Biochemist: The site on this bacteriophage protein from Burkholderia multivorans mixes greasy side chains with acids and bases, across helix, strand and loop. How does an antibody Fv cover the apolar surface without leaving a buried charge unpaired?

The target sequence is: MPRILAIGIYRVFITAIAVRHETGEVAGYVGRMRVTTRSEGGSAIDVAYLDSIRHANGASFDSELSACDYVEQLALARYDACSPAPSACARQPEV

The starting Fv is: VH: EVQLVQSGAEVKKPGESLKISCKGSGYTFSLHSVGWVRQMPGKGLEWMGYIIILISNARYSEKFKVQVTISADKSISTAYLQWSSLKASDTAMYYCARITRLSNSTFGLDVWGQGTLVTVSS VL: DIVMTQTPLSLSVTPGQPASISCRSSQSLVGVFGNNPLHWYLQKPGQSPQLLIYEASNRFSGVPDRFSGSGSGTDFTLKISRVEAEDVGVYYCMQYLYSPVTFGQGTKVEIK

Folding the sequences together gives this model.
Amino acid sequence: MPRILAIGIYRVFITAIAVRHETGEVAGYVGRMRVTTRSEGGSAIDVAYLDSIRHANGASFDSELSACDYVEQLALARYDACSPAPSACARQPEV
Amino acid sequence: EVQLVQSGAEVKKPGESLKISCKGSGYTFSLHSVGWVRQMPGKGLEWMGYIIILISNARYSEKFKVQVTISADKSISTAYLQWSSLKASDTAMYYCARITRLSNSTFGLDVWGQGTLVTVSS
Amino acid sequence: DIVMTQTPLSLSVTPGQPASISCRSSQSLVGVFGNNPLHWYLQKPGQSPQLLIYEASNRFSGVPDRFSGSGSGTDFTLKISRVEAEDVGVYYCMQYLYSPVTFGQGTKVEIK
């Protein structure tokens, strides 16, 4: 199930996606993050979408939980109220 | 028991360097952030910045961005606040605090260290 | 930056009497889930701050039920139904919605 959090002024959706061997067995997990906020008119606006999130060294995660935990920390770095969020948060996708 | 234990009080002269520490225990250190809060004598609380331990990413409020360095060593569950050149105006109490997810809708500072008094005088 | 304004800045209370502290934000603190990320901290004399109330009205673990929080938007209140000697100290509100996080200036509570 997706992890849905409020981080700063953003709504953050976090999921883990299984990476499978040719045999169908799970080889590992990668993270996925979707970030939205509200427009002036109250509609949801897509802010970011990141797929296939791995460790900094390129490795997949051993579990859904560890993938989601890593993605949550990445989201905090970018969107948390404790962090000043300069130009890196300026990306605002149009519908 | 979740605890943050800070290094002891410091008396320094202007221009000296200083690194104070905050050691976490009783929880998975790498899955939380550690923030730093300054309290000048007789004054309120000021947010300085924090570190996201898992990804080694430090963030600073604009006021403190060039004045201090925030770091951590995961292997000993310790976060640090560091000055390369202290000023008399750095005289204050410095707290570390654990940032945790209190609910799906908010985070907060749920556990605080005991504080480190830093006195900088000629 | 969001300014958090506390009133009163100082309060002397007879033991056993109620106390009320107001916190007003310069902008509405309504989060994306309709929540209010407004927290209350107590700093007892000679001690570090401790979390009392999170998200305007939720008592943190171990906090006595004589403490209650209310409010939404820009106006928030912390109430102590019967003040005890151990409740003396400085109370701070803090907003955790907009970057950077900001504290109120504090309300000192003393016993008469």
């Amino acid at each position: 199930m997706p992890r849905i959090l409020a981080i700063g002024i953003y709504r953050v959706f976090i999921t883990a996606i299984a990476v499978r061997h040719e045999t169908g067995e799970v080889a590992g997990y990668v993270g996925r993050m979707r970030v939205t906020t509200r427009s002036e008119g109250g509609s949801a606006i897509d802010v970011a979408y990141l797929d296939s999130i791995r460790h900094a060294n390129g490795a997949s995660f051993d579990s859904e939980l560890s993938a989601c935990d890593y993605v949550e920390q990445l989201a905090l770095a970018r969107y948390d109220a404790c962090s000043p969020a300069p130009s890196a948060c300026a990306r605002q996708p149009e519908v | 028991e979740v605890q943050l234990v800070q290094s002891g009080a410091e008396v320094k002269k202007p221009g000296e360097s200083l690194k104070i520490s905050c050691k976490g225990s009783g929880y998975t250190f790498s899955l939380h952030s550690v923030g730093w809060v300054r309290q000048m004598p007789g004054k309120g609380l000021e947010w300085m910045g924090y570190i996201i331990i898992l990804i080694s990413n430090a963030r600073y409020s604009e006021k403190f961005k060039v004045q201090v360095t925030i770091s951590a060593d995961k292997s000993i569950s310790t976060a640090y606040l560091q000055w390369s050149s202290l000023k008399a105006s750095d005289t204050a109490m410095y707290y570390c605090a654990r940032i945790t997810r209190l609910s799906n809708s908010t985070f907060g500072l749920d556990v605080w260290g005991q504080g480190t008094l830093v006195t900088v005088s000629s | 930056d969001i300014v958090m304004t506390q009133t009163p800045l100082s309060l002397s209370v007879t033991p056993g009497q109620p106390a009320s502290i107001s916190c007003r934000s310069s902008q509405s603190l309504v989060g994306v889930f309709g929540n209010n990320p407004l927290h209350w901290y107590l700093q007892k004399p000679g001690q570090s701050p401790q979390l009392l109330i999170y998200e305007a009205s939720n008592r943190f673990s171990g906090v006595p039920d004589r403490f209650s929080g209310s409010g939404s938007g820009t106006d928030f209140t912390l109430k102590i139904s019967r003040v005890e000697a151990e409740d003396v100290g400085v109370y701070y509100c803090m907003q955790y919605l907009y970057s950077p996080v900001t504290f109120g200036q504090g309300t000192k509570v003393e016993i008469k």

Structural biologist: Every structure and binding outcome discussed here is computed, not measured. Numbering runs sequentially along each chain, and each design is compared with the best so far, the reference.

Biochemist: What does light-chain S99V/P100W do?

Structural biologist: In CDR-L3, Ser99 rests against target Ala81, while Pro100 has no steady contact. The pair is predicted to impair binding severely and is dropped. No reliable bound arrangement emerges. Replacing proline with a bulky ring may distort the loop, but either substitution could be responsible.

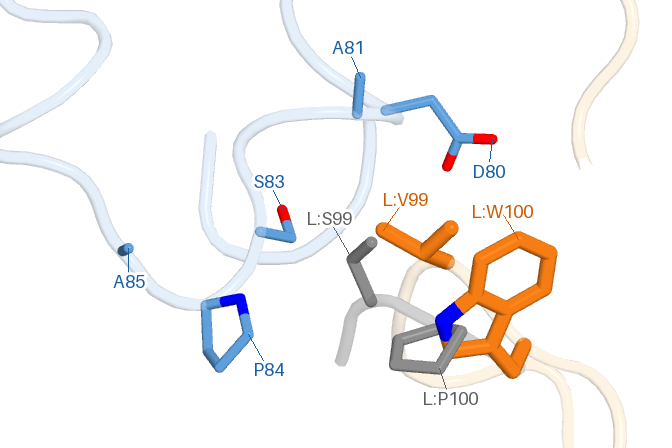
Light-chain S99V/P100W near target Asp80, Ala81 and Ser83, with old side chains gray, new ones orange and target residues blue. Dashes in these pictures mark polar contacts in a single prediction; the discussion ignores those that don't recur across predictions.

Biochemist: And heavy-chain R59M?

Structural biologist: This CDR-H2 arginine hydrogen-bonds to target Ser83 and the backbone of Ala77. Predicted binding is essentially unchanged, so arginine stays. Methionine loses both bonds but lies against target Ala81, which may compensate.

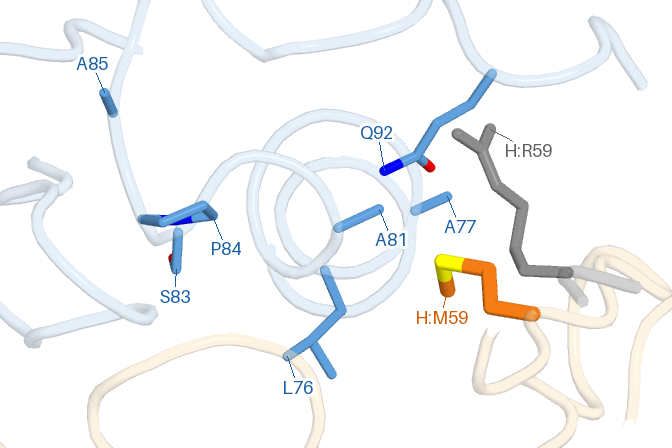
Heavy-chain R59M near target Ala77, Ala81 and Ser83.

Biochemist: What about heavy-chain Y50H with light-chain L97N?

Structural biologist: Tyr50 grazes target Leu76 and Asp80, and Leu97 contacts target Ile9. The combination is expected to hurt and is set aside. The modelled complex is too uncertain to assign contacts, though both substitutions remove apolar surface, a possible cost.

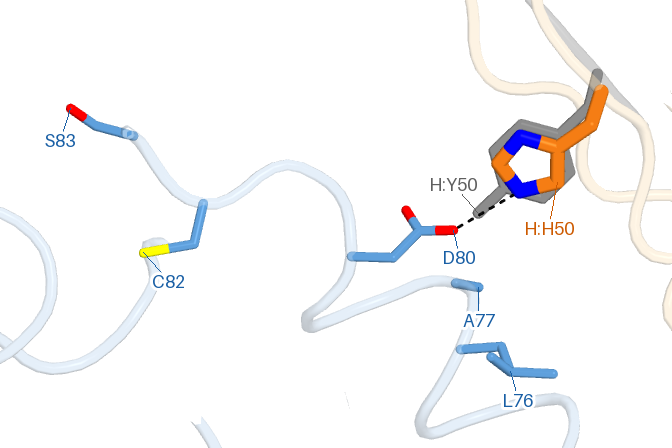
Heavy-chain Y50H near target Leu76 and Asp80.

Biochemist: How does heavy-chain N57T with light-chain S99R fare?

Structural biologist: Asn57 only brushes target Ala77, and Ser99 touches target Ala81. This design is predicted to improve binding and becomes the reference. Thr57 remains marginal, while Arg99 forms a salt bridge with target Asp80. That charge pair is the likelier explanation, although neither substitution is tested alone.

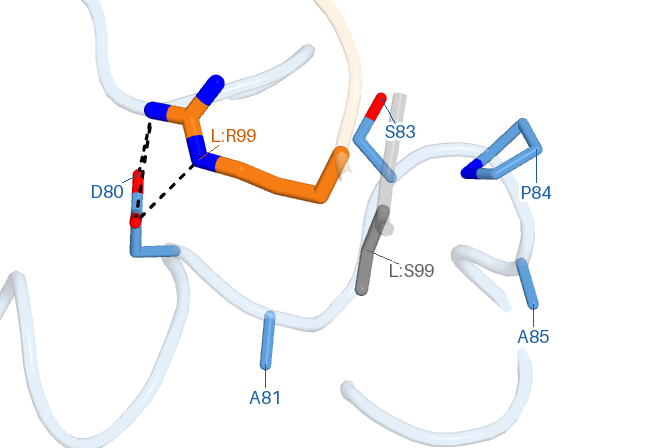
Light-chain S99R near target Asp80 and Ala81.

Biochemist: What happens with heavy-chain L54R?

Structural biologist: Leu54, in CDR-H2, lies against Tyr70 and Gln73 of the target helix. Arginine is expected to hurt, so leucine stays. It touches the same residues, but heavy-chain Ile55 loses target Ala77. The likely penalty is partly burying a charge with no acidic partner.

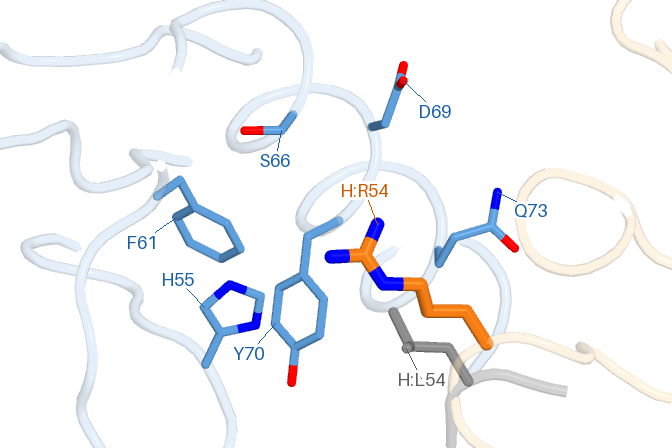
Heavy-chain L54R near target Asp69, Tyr70 and Gln73.

Biochemist: And heavy-chain S105F with light-chain R99Y?

Structural biologist: Ser105 skims target Ala6, and Arg99 pairs with target Asp80. The design is predicted to impair binding and is not kept. Phe105 still hardly reaches Ala6, while Tyr99 contacts target Ala81 and hydrogen-bonds through its backbone to Ser83. Losing the salt bridge plausibly outweighs those gains, though the phenylalanine may contribute.

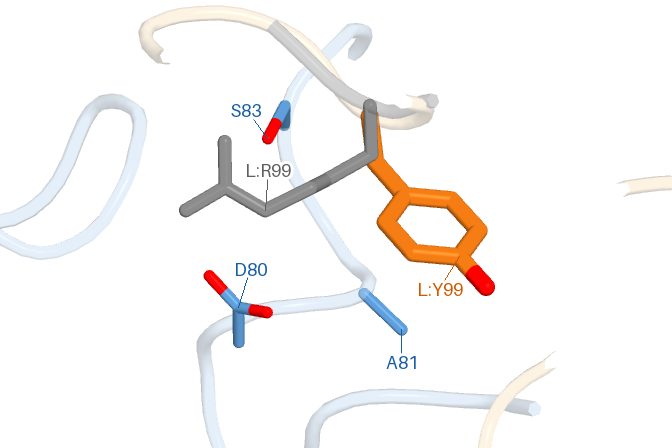
Light-chain R99Y near target Asp80, Ala81 and Ser83.

Biochemist: What does heavy-chain I55V do?

Structural biologist: In the reference, Ile55 sits against target Ala77. Valine is expected to help and is carried forward. It contacts target Tyr70 instead, while heavy-chain Ile52, Thr57 and Phe107 gain packing on target Gln73, Ala77 and Leu5, respectively. Trimming one carbon may let CDR-H2 settle more closely against the helix.

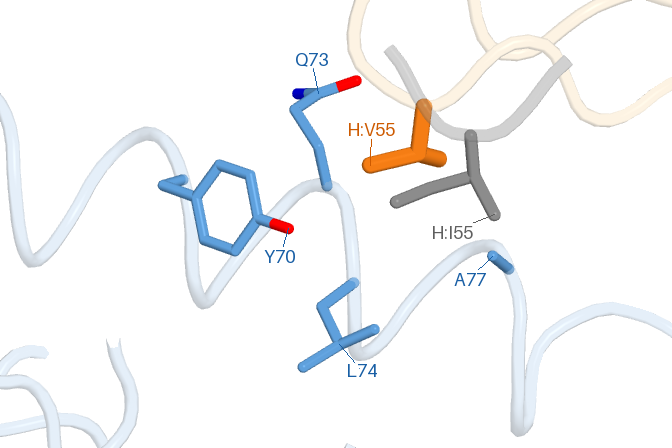
Heavy-chain I55V near target Tyr70, Gln73 and Ala77.

Biochemist: How about heavy-chain N104M/F107L, in CDR-H3?

Structural biologist: Asn104 makes a backbone-to-backbone hydrogen bond with target Ala6, and Phe107 touches target Leu5 and Leu76. The pair is expected to be neutral, and the reference stands. Met104 keeps the bond and adds target Ile4, whereas Leu107 scarcely reaches Leu76. A gain and a loss may cancel.

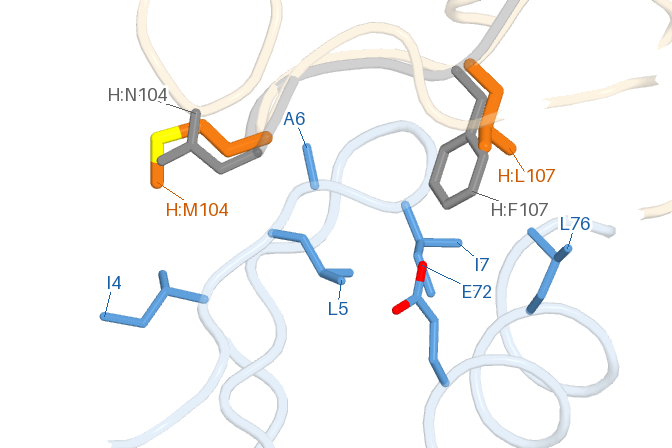
Heavy-chain N104M/F107L near target Ile4, Leu5, Ala6 and Leu76.

Biochemist: And heavy-chain R101D?

Structural biologist: Arg101 lies on target Leu5 and forms a salt bridge with Glu72, though it is close to the target's positive Arg3. Reversing the charge is predicted to impair binding greatly, so arginine stays. Aspartate pairs with Arg3 but now faces the negative Glu72. The antibody shifts, gaining some helix contacts through CDR-H1 while losing the packing of heavy-chain Val55 and Thr57 and the backbone bond of Asn104. Glu72 appears to be the charge worth matching.

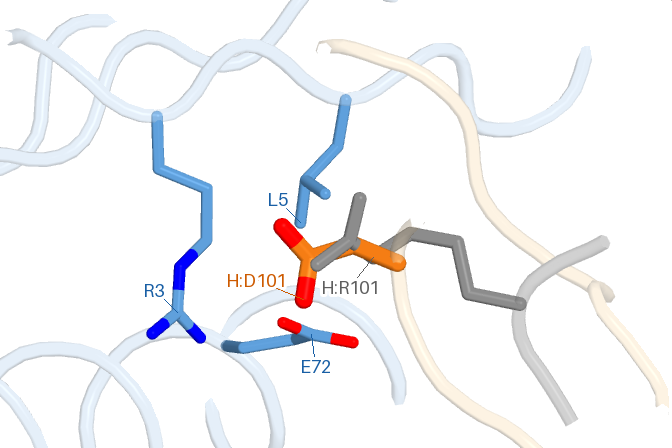
Heavy-chain R101D near target Arg3, Leu5 and Glu72.

Biochemist: What comes of heavy-chain F107Y?

Structural biologist: The phenylalanine contacts target Leu5 and Leu76. Tyrosine is predicted to improve binding and enters the reference. It keeps Leu76 and hydrogen-bonds to target Glu72, presumably through its hydroxyl, while heavy-chain Asn104 picks up Leu5. Satisfying that acid seems to outweigh light-chain Leu97 and Tyr98 losing target Ile9.

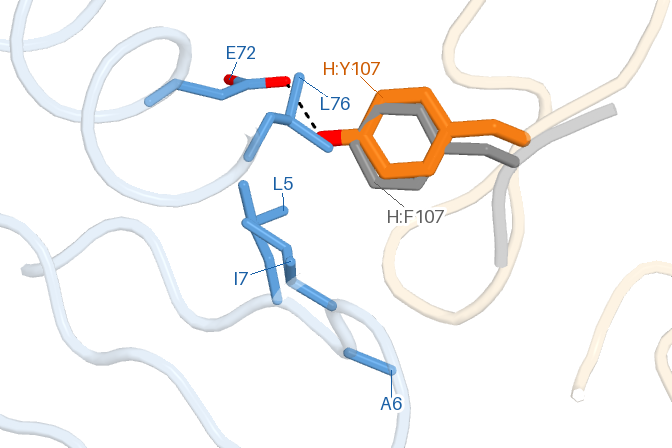
Heavy-chain F107Y near target Leu5, Glu72 and Leu76.

Biochemist: What about heavy-chain L54T?

Structural biologist: Leu54 still meets target Tyr70 and Gln73. Little change in binding is predicted, and leucine is retained. Threonine reaches both residues, suggesting that a smaller, uncharged side chain suffices.

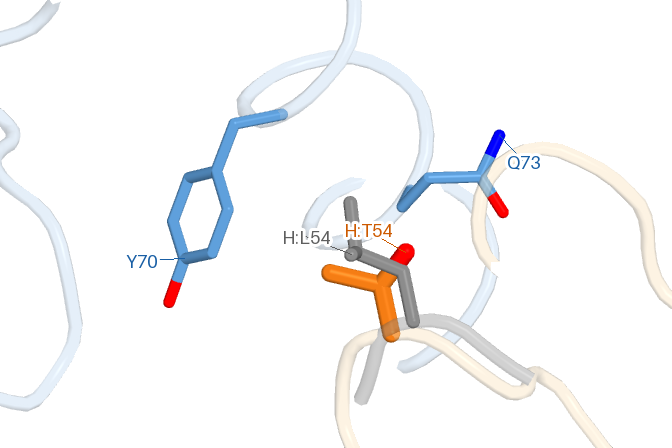
Heavy-chain L54T near target Tyr70 and Gln73.

Biochemist: And heavy-chain L31N/L54V?

Structural biologist: Leu31, in CDR-H1, touches target Asp69 and bonds through its backbone to Gln73, while Leu54 covers Tyr70 and Gln73. This design is expected neither to help nor to hurt, and is not adopted. Those contacts persist, and Asn31 adds a hydrogen bond to Asp69. Such a bond may gain little if it merely replaces bonds to water.

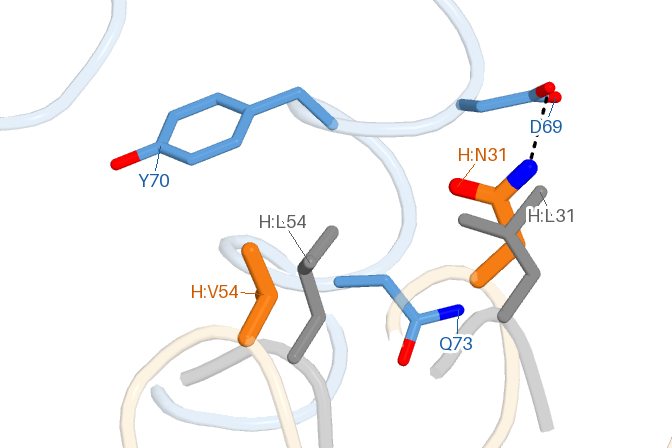
Heavy-chain L31N/L54V near target Asp69, Tyr70 and Gln73.

Biochemist: How does light-chain F33V fare?

Structural biologist: Phe33, in CDR-L1, spreads over target Ile4, Leu5, Ala6 and Arg11. Predicted binding holds about level, so the reference stands. Valine keeps only Arg11, and light-chain Val32 loses its backbone bond to that residue. New packing elsewhere, on target Gly8, Arg38 and Gln73, may make up the difference.

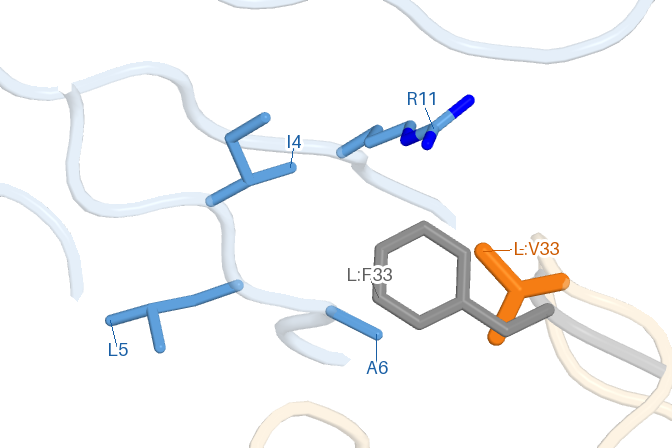
Light-chain F33V near target Ile4, Leu5, Ala6 and Arg11.

Biochemist: What about heavy-chain Y107F with light-chain V32W?

Structural biologist: Tyr107 bonds to target Glu72 and touches Leu76. Val32 contacts target Ala6, Tyr10 and Arg11, with a backbone bond to Arg11. Together the substitutions are expected to hurt badly, and both are dropped. Phe107 loses the Glu72 bond. Trp32 gives up Ala6 and the Arg11 bond, instead bonding to the target's Ile9 backbone and reaching Thr37, Arg38 and Ala44. The loss exceeds tyrosine's earlier gain, so tryptophan's bulk probably adds a cost despite its wider reach.

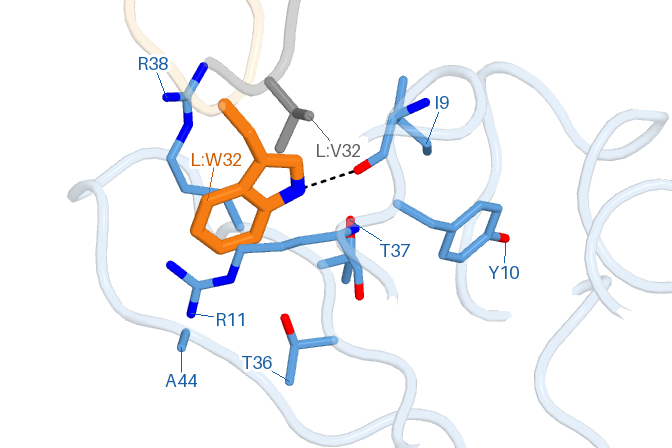
Light-chain V32W near target Ile9, Tyr10, Arg11 and Arg38.

Biochemist: And heavy-chain R59Q with light-chain F33W?

Structural biologist: Arg59 now bonds to the target's Ala77 backbone and touches Ala81, while Phe33 spans target Ile4 to Ala6 and Arg11. No appreciable change in binding is predicted, and neither substitution is kept. Glutamine preserves both of arginine's contacts, and tryptophan retains Ala6 and Arg11. Both positions seem tolerant.

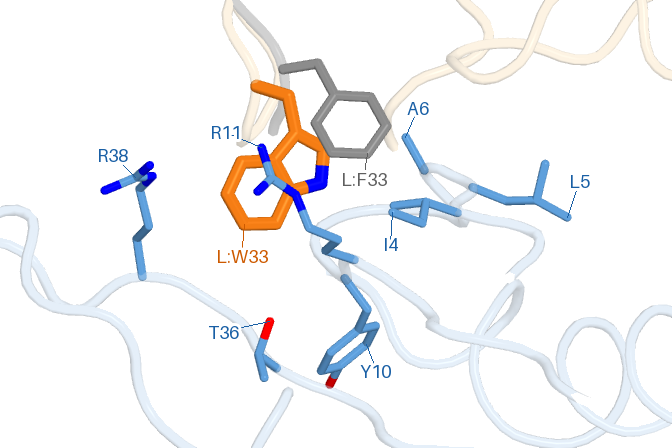
Light-chain F33W near target Ile4, Leu5, Ala6 and Arg11.

Biochemist: What does heavy-chain L54M/R59K do?

Structural biologist: Leu54 lies on target Tyr70 and Gln73, and Arg59 engages target Ala77 and Ala81. The pair is predicted to improve binding and becomes the reference. Met54 keeps leucine's partners. Lys59 keeps the backbone bond and rests against target Ala77 and Asp80, while light-chain Tyr98 and Arg99 gain target Ile9 and Ala81, respectively. A flexible methionine or a positive charge beside Asp80 could each help, but their effects cannot be separated.

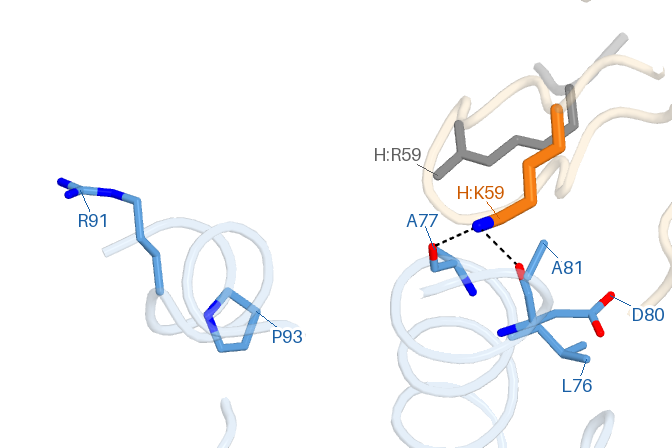
Heavy-chain R59K near target Ala77, Asp80 and Ala81.

Biochemist: Which design is best overall?

Structural biologist: The one carrying heavy-chain L54M/I55V/N57T/R59K/F107Y and light-chain S99R. It is predicted to bind far better than the starting Fv, with a confidently modelled interface.

Its sequence is: VH: EVQLVQSGAEVKKPGESLKISCKGSGYTFSLHSVGWVRQMPGKGLEWMGYIIIMVSTAKYSEKFKVQVTISADKSISTAYLQWSSLKASDTAMYYCARITRLSNSTYGLDVWGQGTLVTVSS VL: DIVMTQTPLSLSVTPGQPASISCRSSQSLVGVFGNNPLHWYLQKPGQSPQLLIYEASNRFSGVPDRFSGSGSGTDFTLKISRVEAEDVGVYYCMQYLYRPVTFGQGTKVEIK

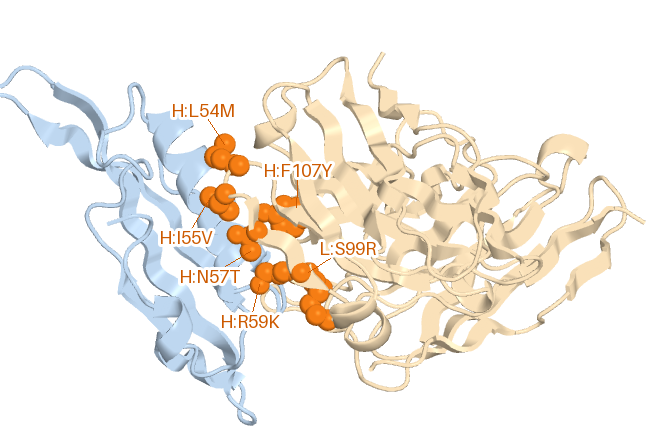
The whole final complex, with the target pale blue, the binder pale orange and side chains that differ from the start as orange spheres.

Biochemist: So what does this target want from a binder?

Structural biologist: The predictions favor partners for two of its acids. Target Glu72 takes a salt bridge from heavy-chain Arg101 and a hydrogen bond from heavy-chain Tyr107. Target Asp80 pairs with light-chain Arg99, with heavy-chain Tyr50 hydrogen-bonding to it and heavy-chain Lys59 alongside.

Along the helix, they favor modest, uncharged side chains: heavy-chain Ile52, Met54, Val55 and Thr57. On the strands, heavy-chain Asn104 bonds backbone to backbone with target Ala6, and a compact light-chain Val32 fits against Ala6 and Arg11. Light-chain 33 and heavy-chain 31 and 59 appear to accept some variety.

They disfavor an acid at heavy-chain 101 and arginine at heavy-chain 54. Less certainly, since these come from paired substitutions, they also argue against tryptophan at light-chain 32 or 100, giving up light-chain Arg99, and combining heavy-chain Y50H with light-chain L97N.